The target is ATPase P from Limnochorda pilosa, possibly a single domain of it: MAEVRIGLGGMSCPSCAPTIERALGEIPGVGTASVNFTVEQATVRFDPERTETQAVVHVVEEMGYTARRARAWLKLGGMSGASCAQTPPRG

The starting binder is an antibody Fv with heavy and light variable domains: VH: EVQLVESGGGLVQPGGSLRLSCAASGYSIDDYYSNWVRQAPGKGLEWVGMIRAFVNYARYNQKFKDRFTISVDKSKNTLYLQMNSLRAEDTAVYYCARTRAGSGYDAFDYWGQGTLVTVSS VL: DIQMTQSPSSLSASVGDRVTITCRASKTIDKYLAWYQQKPGKAPKLLIYSASNLESGVPSRFSGSGSGTDFTLTISSLQPEDFATYYCQQSYSKNWTFGQGTKVEIK

Modelled complex:
């Protein structure tokens, strides 16, 4: 399972959160979707064999919200801290 | 009663375009994933793609992604398949089908009767 | 893409026989597997979803089993109206695929 956090620009009322959660949860391959109105953020856990982050972004945008993806929020597991073999995580 | 009725099939020349329609009744297409599935004469079934009308989210069999587009008109409760750059191998009966409700039910519970597309010189 | 391979490609059986059709996925699809029946000139009809769940209105002589890569559709007592082609379909991957079909002929 992978996880992505998407900022939701344009959320104006708390009652929108369940509708967004339902729409995201209906994407084939999404396990859970949670929307936090206070911080204007969706957290989506999904199977990368069955779907992808762009499907989540698309659904958010089609519902009329601005999707903002955190640049470093989705990191591949298994890398130890300072011992990451790749230089780019700092870029 | 849930019904799906395809239309718009016919004879078209290679390189041509055709738009198929699928009129749904007895339910709102806004509530379900809708699919296109095709079957060449004497052959098996092939999934073309699907759309969730509520959020205008489409997913395609990559084989067709560059030539076929799925769309909906919610006001007419109608699903469309736009087919461009048609080839002889696109000759098939085209079905529309509804995916069962709920994320664990990715099967097609209602199908239309199909519409025949023939691509021939 | 996940290939779905059905066995046999065709079979002949008598009314009352137990019929077993298998479907093998080229990689694990968990339980994201459906079975359809298609009669000549007709659209497919859903029989089984999620590998083993019988669709409403489908006779109880039909059953499905399996998970992962190996799946089975069983007709416990074949009836004359069961003459058809049967397809399995996976909905696990991003590109959904069908098996090639199994034609069941009644002797």
């Amino acid at each position: 399972m992978a996880e992505v956090r998407i900022g939701l620009g344009g959320m104006s009322c708390p009652s929108c959160a369940p509708t967004i959660e339902r729409a995201l949860g209906e994407i084939p391959g999404v396990g859970t979707a949670s929307v936090n109105f206070t911080v204007e953020q969706a957290t989506v856990r999904f199977d990368p064999e069955r779907t992808e982050t762009q499907a989540v972004v698309h659904v958010v945008e089609e519902m009329g919200y601005t999707a903002r993806r955190a640049r470093a929020w989705l990191k591949l597991g298994g890398m130890s801290g300072a011992s990451c073999a790749q230089t780019p995580p700092r870029g | 009663e849930v019904q799906l009725v395809e239309s718009g099939g016919g004879l078209v020349q290679p390189g041509g375009s055709l738009r198929l329609s699928c009129a749904a009744s007895g339910y709102s297409i806004d509530d379900y994933y809708s699919n296109w599935v095709r079957q060449a004469p004497g052959k098996g079934l092939e999934w073309v793609g699907m759309i969730r009308a509520f959020v205008n989210y489409a997913r395609y069999n990559q084989k067709f992604k560059d030539r076929f587009t799925i769309s909906v008109d919610k006001s007419k409760n109608t699903l469309y398949l736009q087919m461009n750059s048609l080839r002889a191998e696109d000759t098939a009966v085209y079905y529309c089908a509804r995916t069962r409700a709920g994320s664990g039910y990715d099967a097609f519970d209602y199908w239309g009767q199909g519409t025949l597309v023939t691509v021939s010189s | 893409d996940i290939q779905m391979t059905q066995s046999p490609s065709s079979l002949s059986a008598s009314v009352g026989d137990r019929v077993t059709i298998t479907c093998r996925a080229s990689k694990t699809i968990d339980k994201y597997l459906a079975w359809y029946q298609q009669k000549p000139g007709k659209a497919p009809k859903l029989l089984i979803y999620s590998a083993s769940n019988l669709e409403s209105g489908v006779p109880s002589r039909f059953s499905g089993s399996g998970s992962g890569t190996d799946f089975t559709l069983t007709i416990s007592s074949l009836q004359p109206e069961d003459f058809a082609t049967y397809y399995c379909q996976q909905s696990y991957s991003k590109n959904w695929t069908f098996g090639q079909g199994t034609k069941v002929e009644i002797k």

The site spans a helical face (target T19, R22, A23, E26, A55, H58, V59 and E62) and adjoining loops (target I27, P28 and D47 through E52). Numbering runs sequentially along each chain, not by an antibody scheme. Nothing here is measured in a lab: all structures and outcomes are computed predictions.

## Step 1: heavy R59

Is binding gained or reduced with heavy R59->N? It is predicted to be greatly reduced. In CDR-H2, the arginine hydrogen-bonds to target T51 and to the backbone of target P28 and R50, linking both loops. With asparagine, no reliable complex emerges, probably because the shorter side chain cannot span that distance. The starting design remains the current lead.

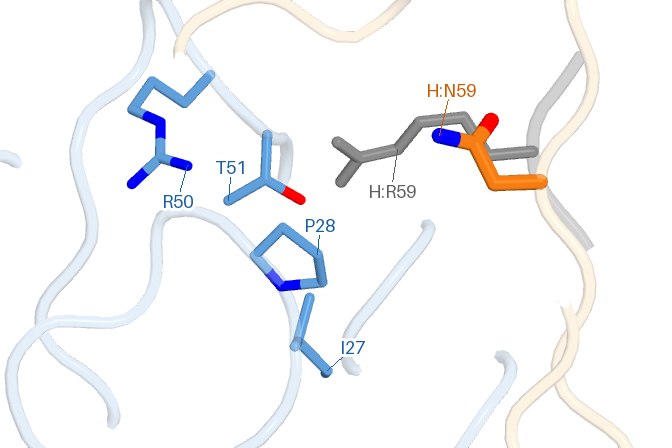
Heavy R59->N near target I27, P28, R50 and T51, with the old side chain gray, the new one orange and the target's residues blue. Here and below, any dashes link polar atoms that lie close in one sampled model; the text goes by what most predictions agree on, which may be fewer bonds.

## Step 2: light Y92

Is it fair to claim that light Y92->L makes a better binder? No, it is predicted to bind far worse. This CDR-L3 tyrosine hydrogen-bonds to target D47 and lies against target E49 and R50, while its backbone also bonds to R50. The leucine variant has no dependable placement, so the contacts cannot tell us whether losing tyrosine or adding leucine does the harm.

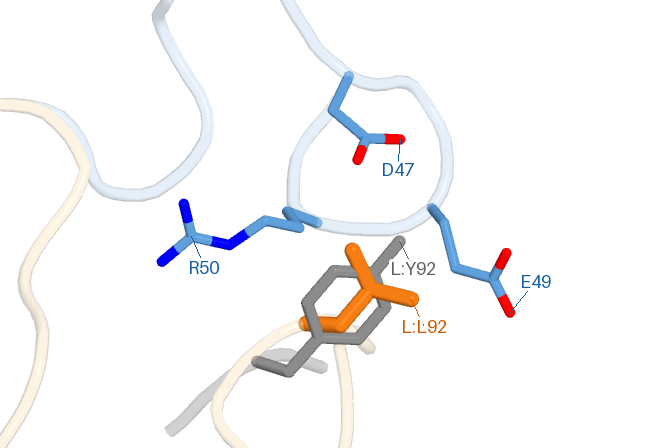
Light Y92->L beside target D47, E49 and R50.

## Step 3: light Y32

Were the binder to carry light Y32->F, how would it fare? Its predicted binding is on par with the current lead's. The CDR-L1 tyrosine both rests against target R50 and hydrogen-bonds to it. Phenylalanine keeps only the ring contact, suggesting that the hydroxyl adds little. The tyrosine stays.

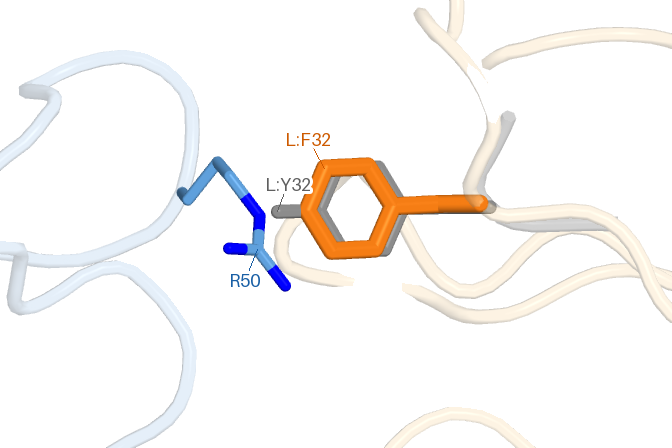
Light Y32->F next to target R50.

## Step 4: heavy R52 and R59

Would ordering heavy R52->K/R59->N give a better binder? No, a much worse one is expected. Heavy R52, in CDR-H2, forms a salt bridge with target E26 but sits near the like charge of target R22. Lysine keeps the positive charge, while asparagine again removes heavy R59's reach to the target loops. No credible complex results. Since R59->N does that alone, this step says little about the lysine.

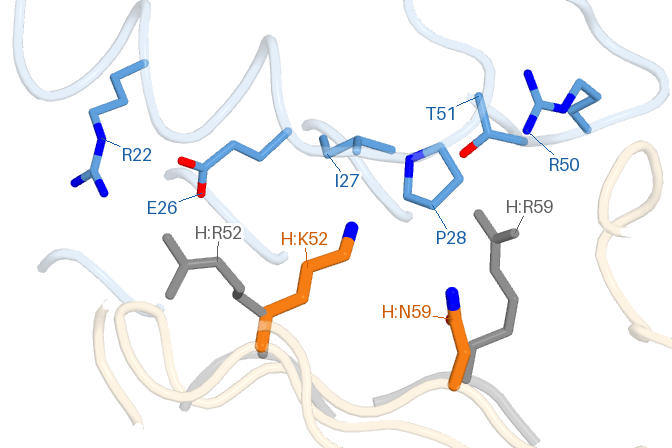
Heavy R52->K/R59->N with target R22, E26, I27, P28, R50 and T51.

## Step 5: light Y92

Is light Y92->P likely to gain or lose affinity? It is predicted to lose a great deal. The tyrosine's contacts with target D47, E49 and R50 give way to an uncertain binding position. Proline restricts the backbone and may distort CDR-L3 where it meets target R50. The starting design still leads.

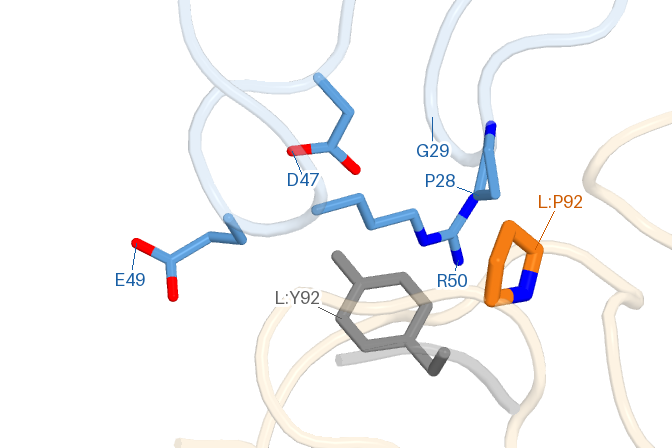
Light Y92->P with target P28, G29, D47, E49 and R50.

## Step 6: heavy Y33

Does heavy Y33->G strengthen or weaken binding? It strengthens it, by prediction. The CDR-H1 tyrosine lies against target E26 and P28 and hydrogen-bonds to the E26 backbone. Glycine makes no lasting contact, but its neighbors rearrange. Heavy D31 gains a salt bridge with target R22, and the heavy D30 backbone hydrogen-bonds to the same arginine. Heavy R52 takes over the bond to the E26 backbone and is no longer close to R22, while heavy F54 leaves target T19 and M63.

Removing the ring seems to let the heavy loops settle where their charges are better matched. This variant becomes the current lead.

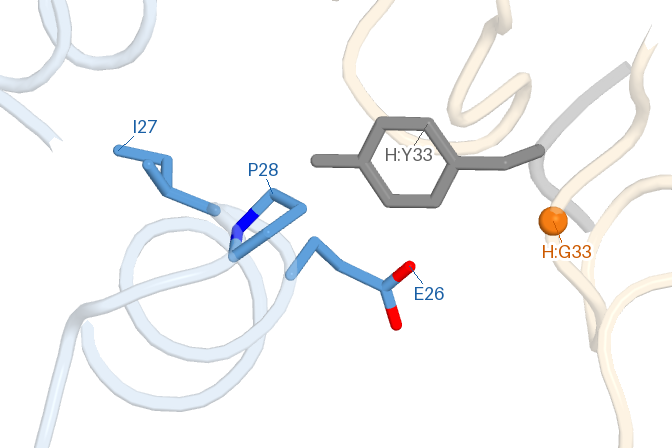
Heavy Y33->G beside target E26, I27 and P28.

## Step 7: heavy D106 and light N95

Should we agree that heavy D106->E with light N95->S improves on the current lead? Yes, the pair is predicted to bind better. In CDR-H3, the aspartate's salt bridge with target R50 is traded for the longer glutamate's contact with target P28. Light position 95, in CDR-L3, makes no consistent contact as either residue, and heavy N56 now meets target E62. Neither replacement is tried alone, so the credit cannot be divided. Both are carried forward.

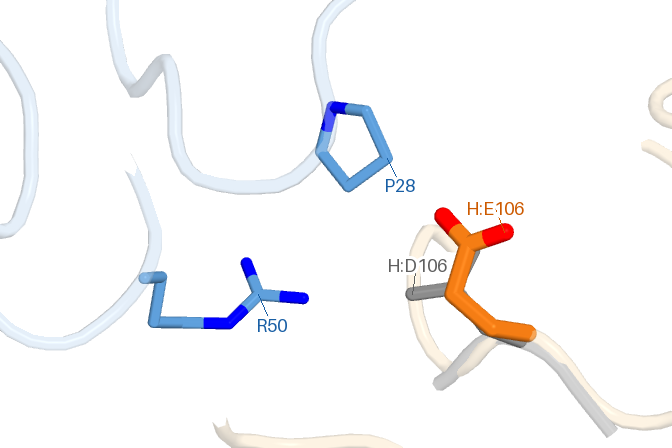
Heavy D106->E near target P28 and R50.

## Step 8: heavy G104 and light K94

How would a binder with heavy G104->V and light K94->V compare? It is expected to fare far worse. The CDR-H3 glycine only grazes target R50, whereas the CDR-L3 lysine runs along target E49, R50 and T51 and forms a salt bridge with target E52. The double variant finds no trustworthy fit. Valine might crowd the glycine's space or poorly replace the long, charged lysine, and this step cannot separate the two.

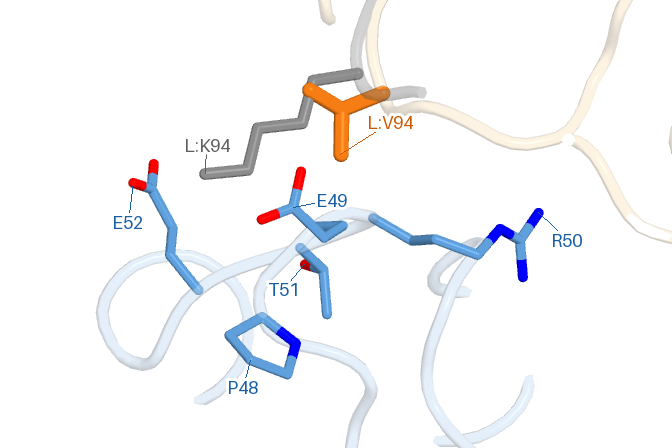
Light K94->V, laid onto the earlier design's pose, with target P48, E49, R50, T51 and E52.

## Step 9: light S91

Is light S91->D worth ordering for tighter binding? No, the prediction is an equivalent binder. Serine and aspartate both hydrogen-bond to target R50 through their own CDR-L3 backbone, which may be why the side chain matters little here. The added charge forms no salt bridge, and a new hydrogen bond from heavy N56 to target E62 brings no evident benefit. The serine stays.

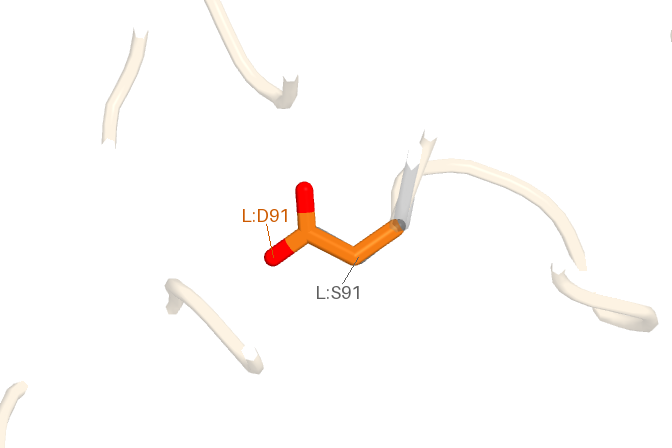
Light S91->D, with no target residue close enough to be drawn.

## Step 10: heavy Y57

Would affinity rise or fall with heavy Y57->T? It is predicted to fall steeply. This CDR-H2 tyrosine nestles among target I27, P28, A55 and H58, where loop meets helix. Threonine yields no convincing complex, presumably because a small side chain cannot cover that broad, largely nonpolar patch.

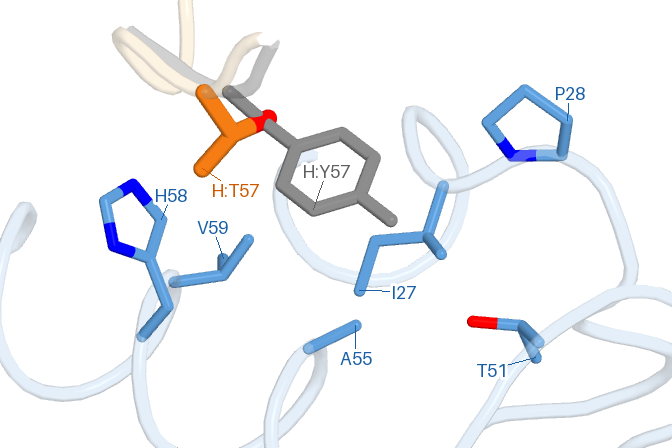
Heavy Y57->T, laid onto the earlier design's pose, with target I27, P28, T51, A55, H58 and V59.

## Step 11: light Y92

Is binding gained or reduced with light Y92->G? The model predicts a gain. Glycine gives up the hydrogen bonds to target D47 and R50 and merely brushes target E49 and R50. Meanwhile, heavy E106 forms a salt bridge with target R50, and light K94 gains a backbone-to-backbone hydrogen bond with target E49. Light K94 loses its salt bridge with target E52, and heavy N56 its contact with target E62.

The tyrosine is therefore dispensable in this design. Glycine may give CDR-L3 room or flexibility that leucine and proline do not, although those were tried in the starting design. This variant is the new current lead.

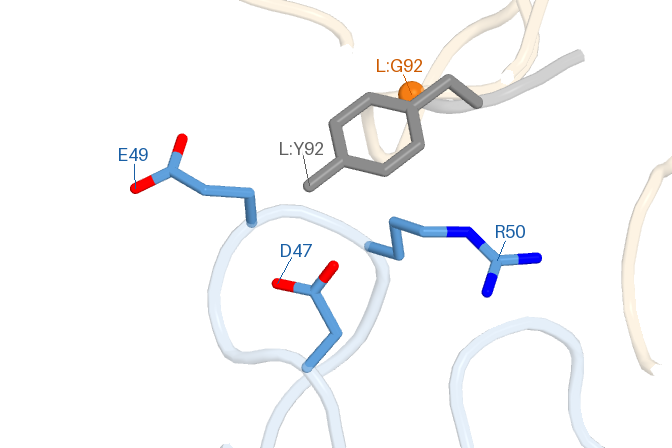
Light Y92->G beside target D47, E49 and R50.

## Step 12: heavy Y57

Does the claim that heavy Y57->M binds better hold up? No, modelled binding is far worse. Methionine keeps the contacts with target I27 and H58 but loses target P28 and A55. Heavy F54 and V55 also slip off target E26, and heavy R59 no longer rests against target P28. New contacts, from heavy N56 to target E62 and heavy S103 to the target V30 backbone, do not compensate. Together with threonine, this suggests the patch needs a broad ring rather than hydrophobicity alone.

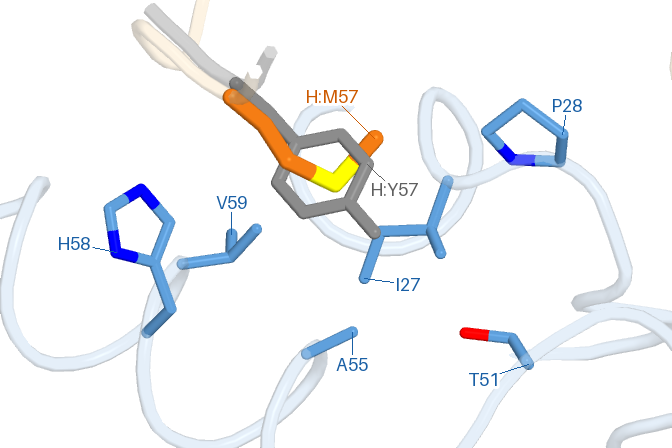
Heavy Y57->M among target I27, P28, T51, A55, H58 and V59.

## Step 13: light K94

If the binder carried light K94->L, where would it stand? Far below the current lead in predicted binding. Leucine preserves the backbone bond with target E49 and the contacts with target R50 and T51. It loses lysine's hydrogen bond to the target P48 backbone and its contact with target E52. Length and a charged tip probably both help along this acidic loop.

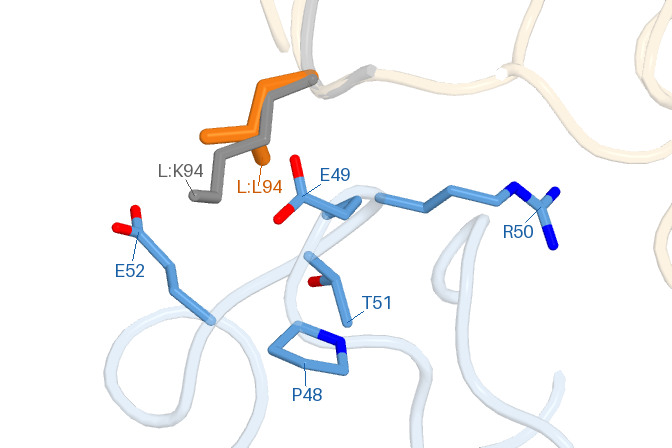
Light K94->L along target P48, E49, R50, T51 and E52.

## Step 14: light K94

Would ordering light K94->N yield a better binder? No, the prediction is a much poorer one. Where lysine stretches along target P48 through E52, asparagine leaves the binding position unresolved. It can donate hydrogen bonds but is short and neutral, so polarity alone appears insufficient.

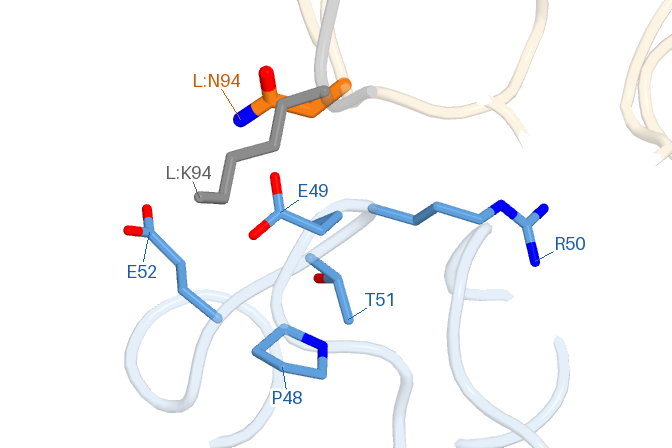
Light K94->N, laid onto the earlier design's pose, with target P48, E49, R50, T51 and E52.

## Step 15: heavy F54

Is heavy F54->Y likely to gain or lose affinity? Neither; predicted affinity holds. Both rings lie from CDR-H2 against target R22, A23 and E26, and the added hydroxyl finds no hydrogen-bond partner on the target. The phenylalanine stays.

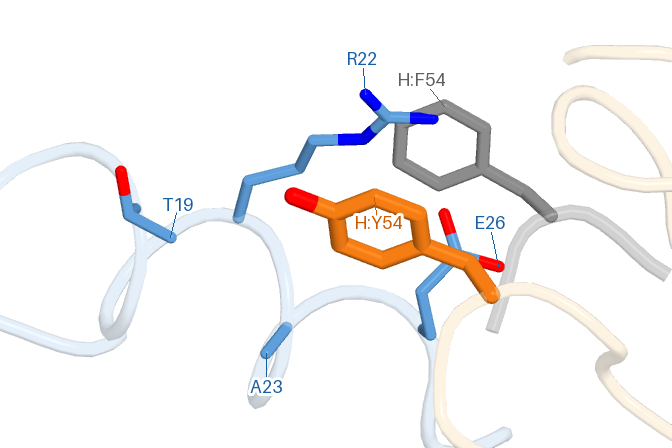
Heavy F54->Y against target T19, R22, A23 and E26.

## What the target wants

The best design is the one from step 11, carrying heavy Y33->G/D106->E and light Y92->G/N95->S. Its modelled interface is confident, and it is predicted to bind far better than the start.

Its sequence is: VH: EVQLVESGGGLVQPGGSLRLSCAASGYSIDDYGSNWVRQAPGKGLEWVGMIRAFVNYARYNQKFKDRFTISVDKSKNTLYLQMNSLRAEDTAVYYCARTRAGSGYEAFDYWGQGTLVTVSS VL: DIQMTQSPSSLSASVGDRVTITCRASKTIDKYLAWYQQKPGKAPKLLIYSASNLESGVPSRFSGSGSGTDFTLTISSLQPEDFATYYCQQSGSKSWTFGQGTKVEIK

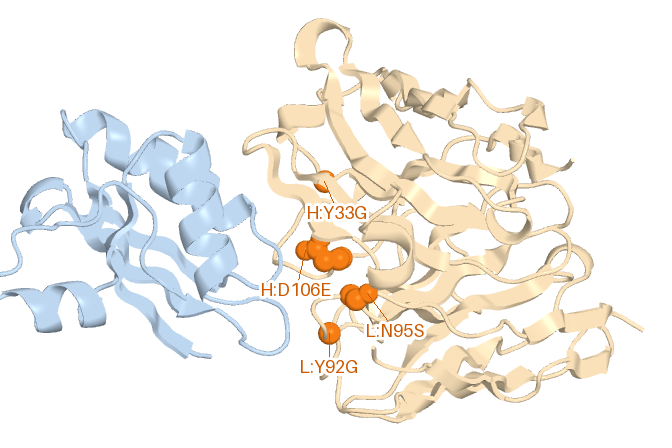
The whole final complex, with the target pale blue, the binder pale orange and the side chains that differ from the start as orange spheres.

The predictions favor keeping three anchors. Heavy R59 supplies a long hydrogen-bond donor for the backbone of target P28 and R50. Heavy Y57 lays a broad ring over target I27, P28, A55 and H58. Light K94 extends a long, positive side chain along target P48 through E52.

Around these, the best model pairs opposite charges: heavy D31 with target R22, heavy R52 with target E26 and heavy E106 with target R50, though no step isolates these pairs. Heavy M50 and light W96 cover target P28. Either phenylalanine or tyrosine serves at heavy 54 and light 32, and either serine or aspartate at light 91.

The predictions also favor glycine over tyrosine at heavy 33 and light 92, apparently because it lets neighbors fit better. They argue against leucine or proline at light 92, and against shortening the anchors or stripping them of their charge or ring.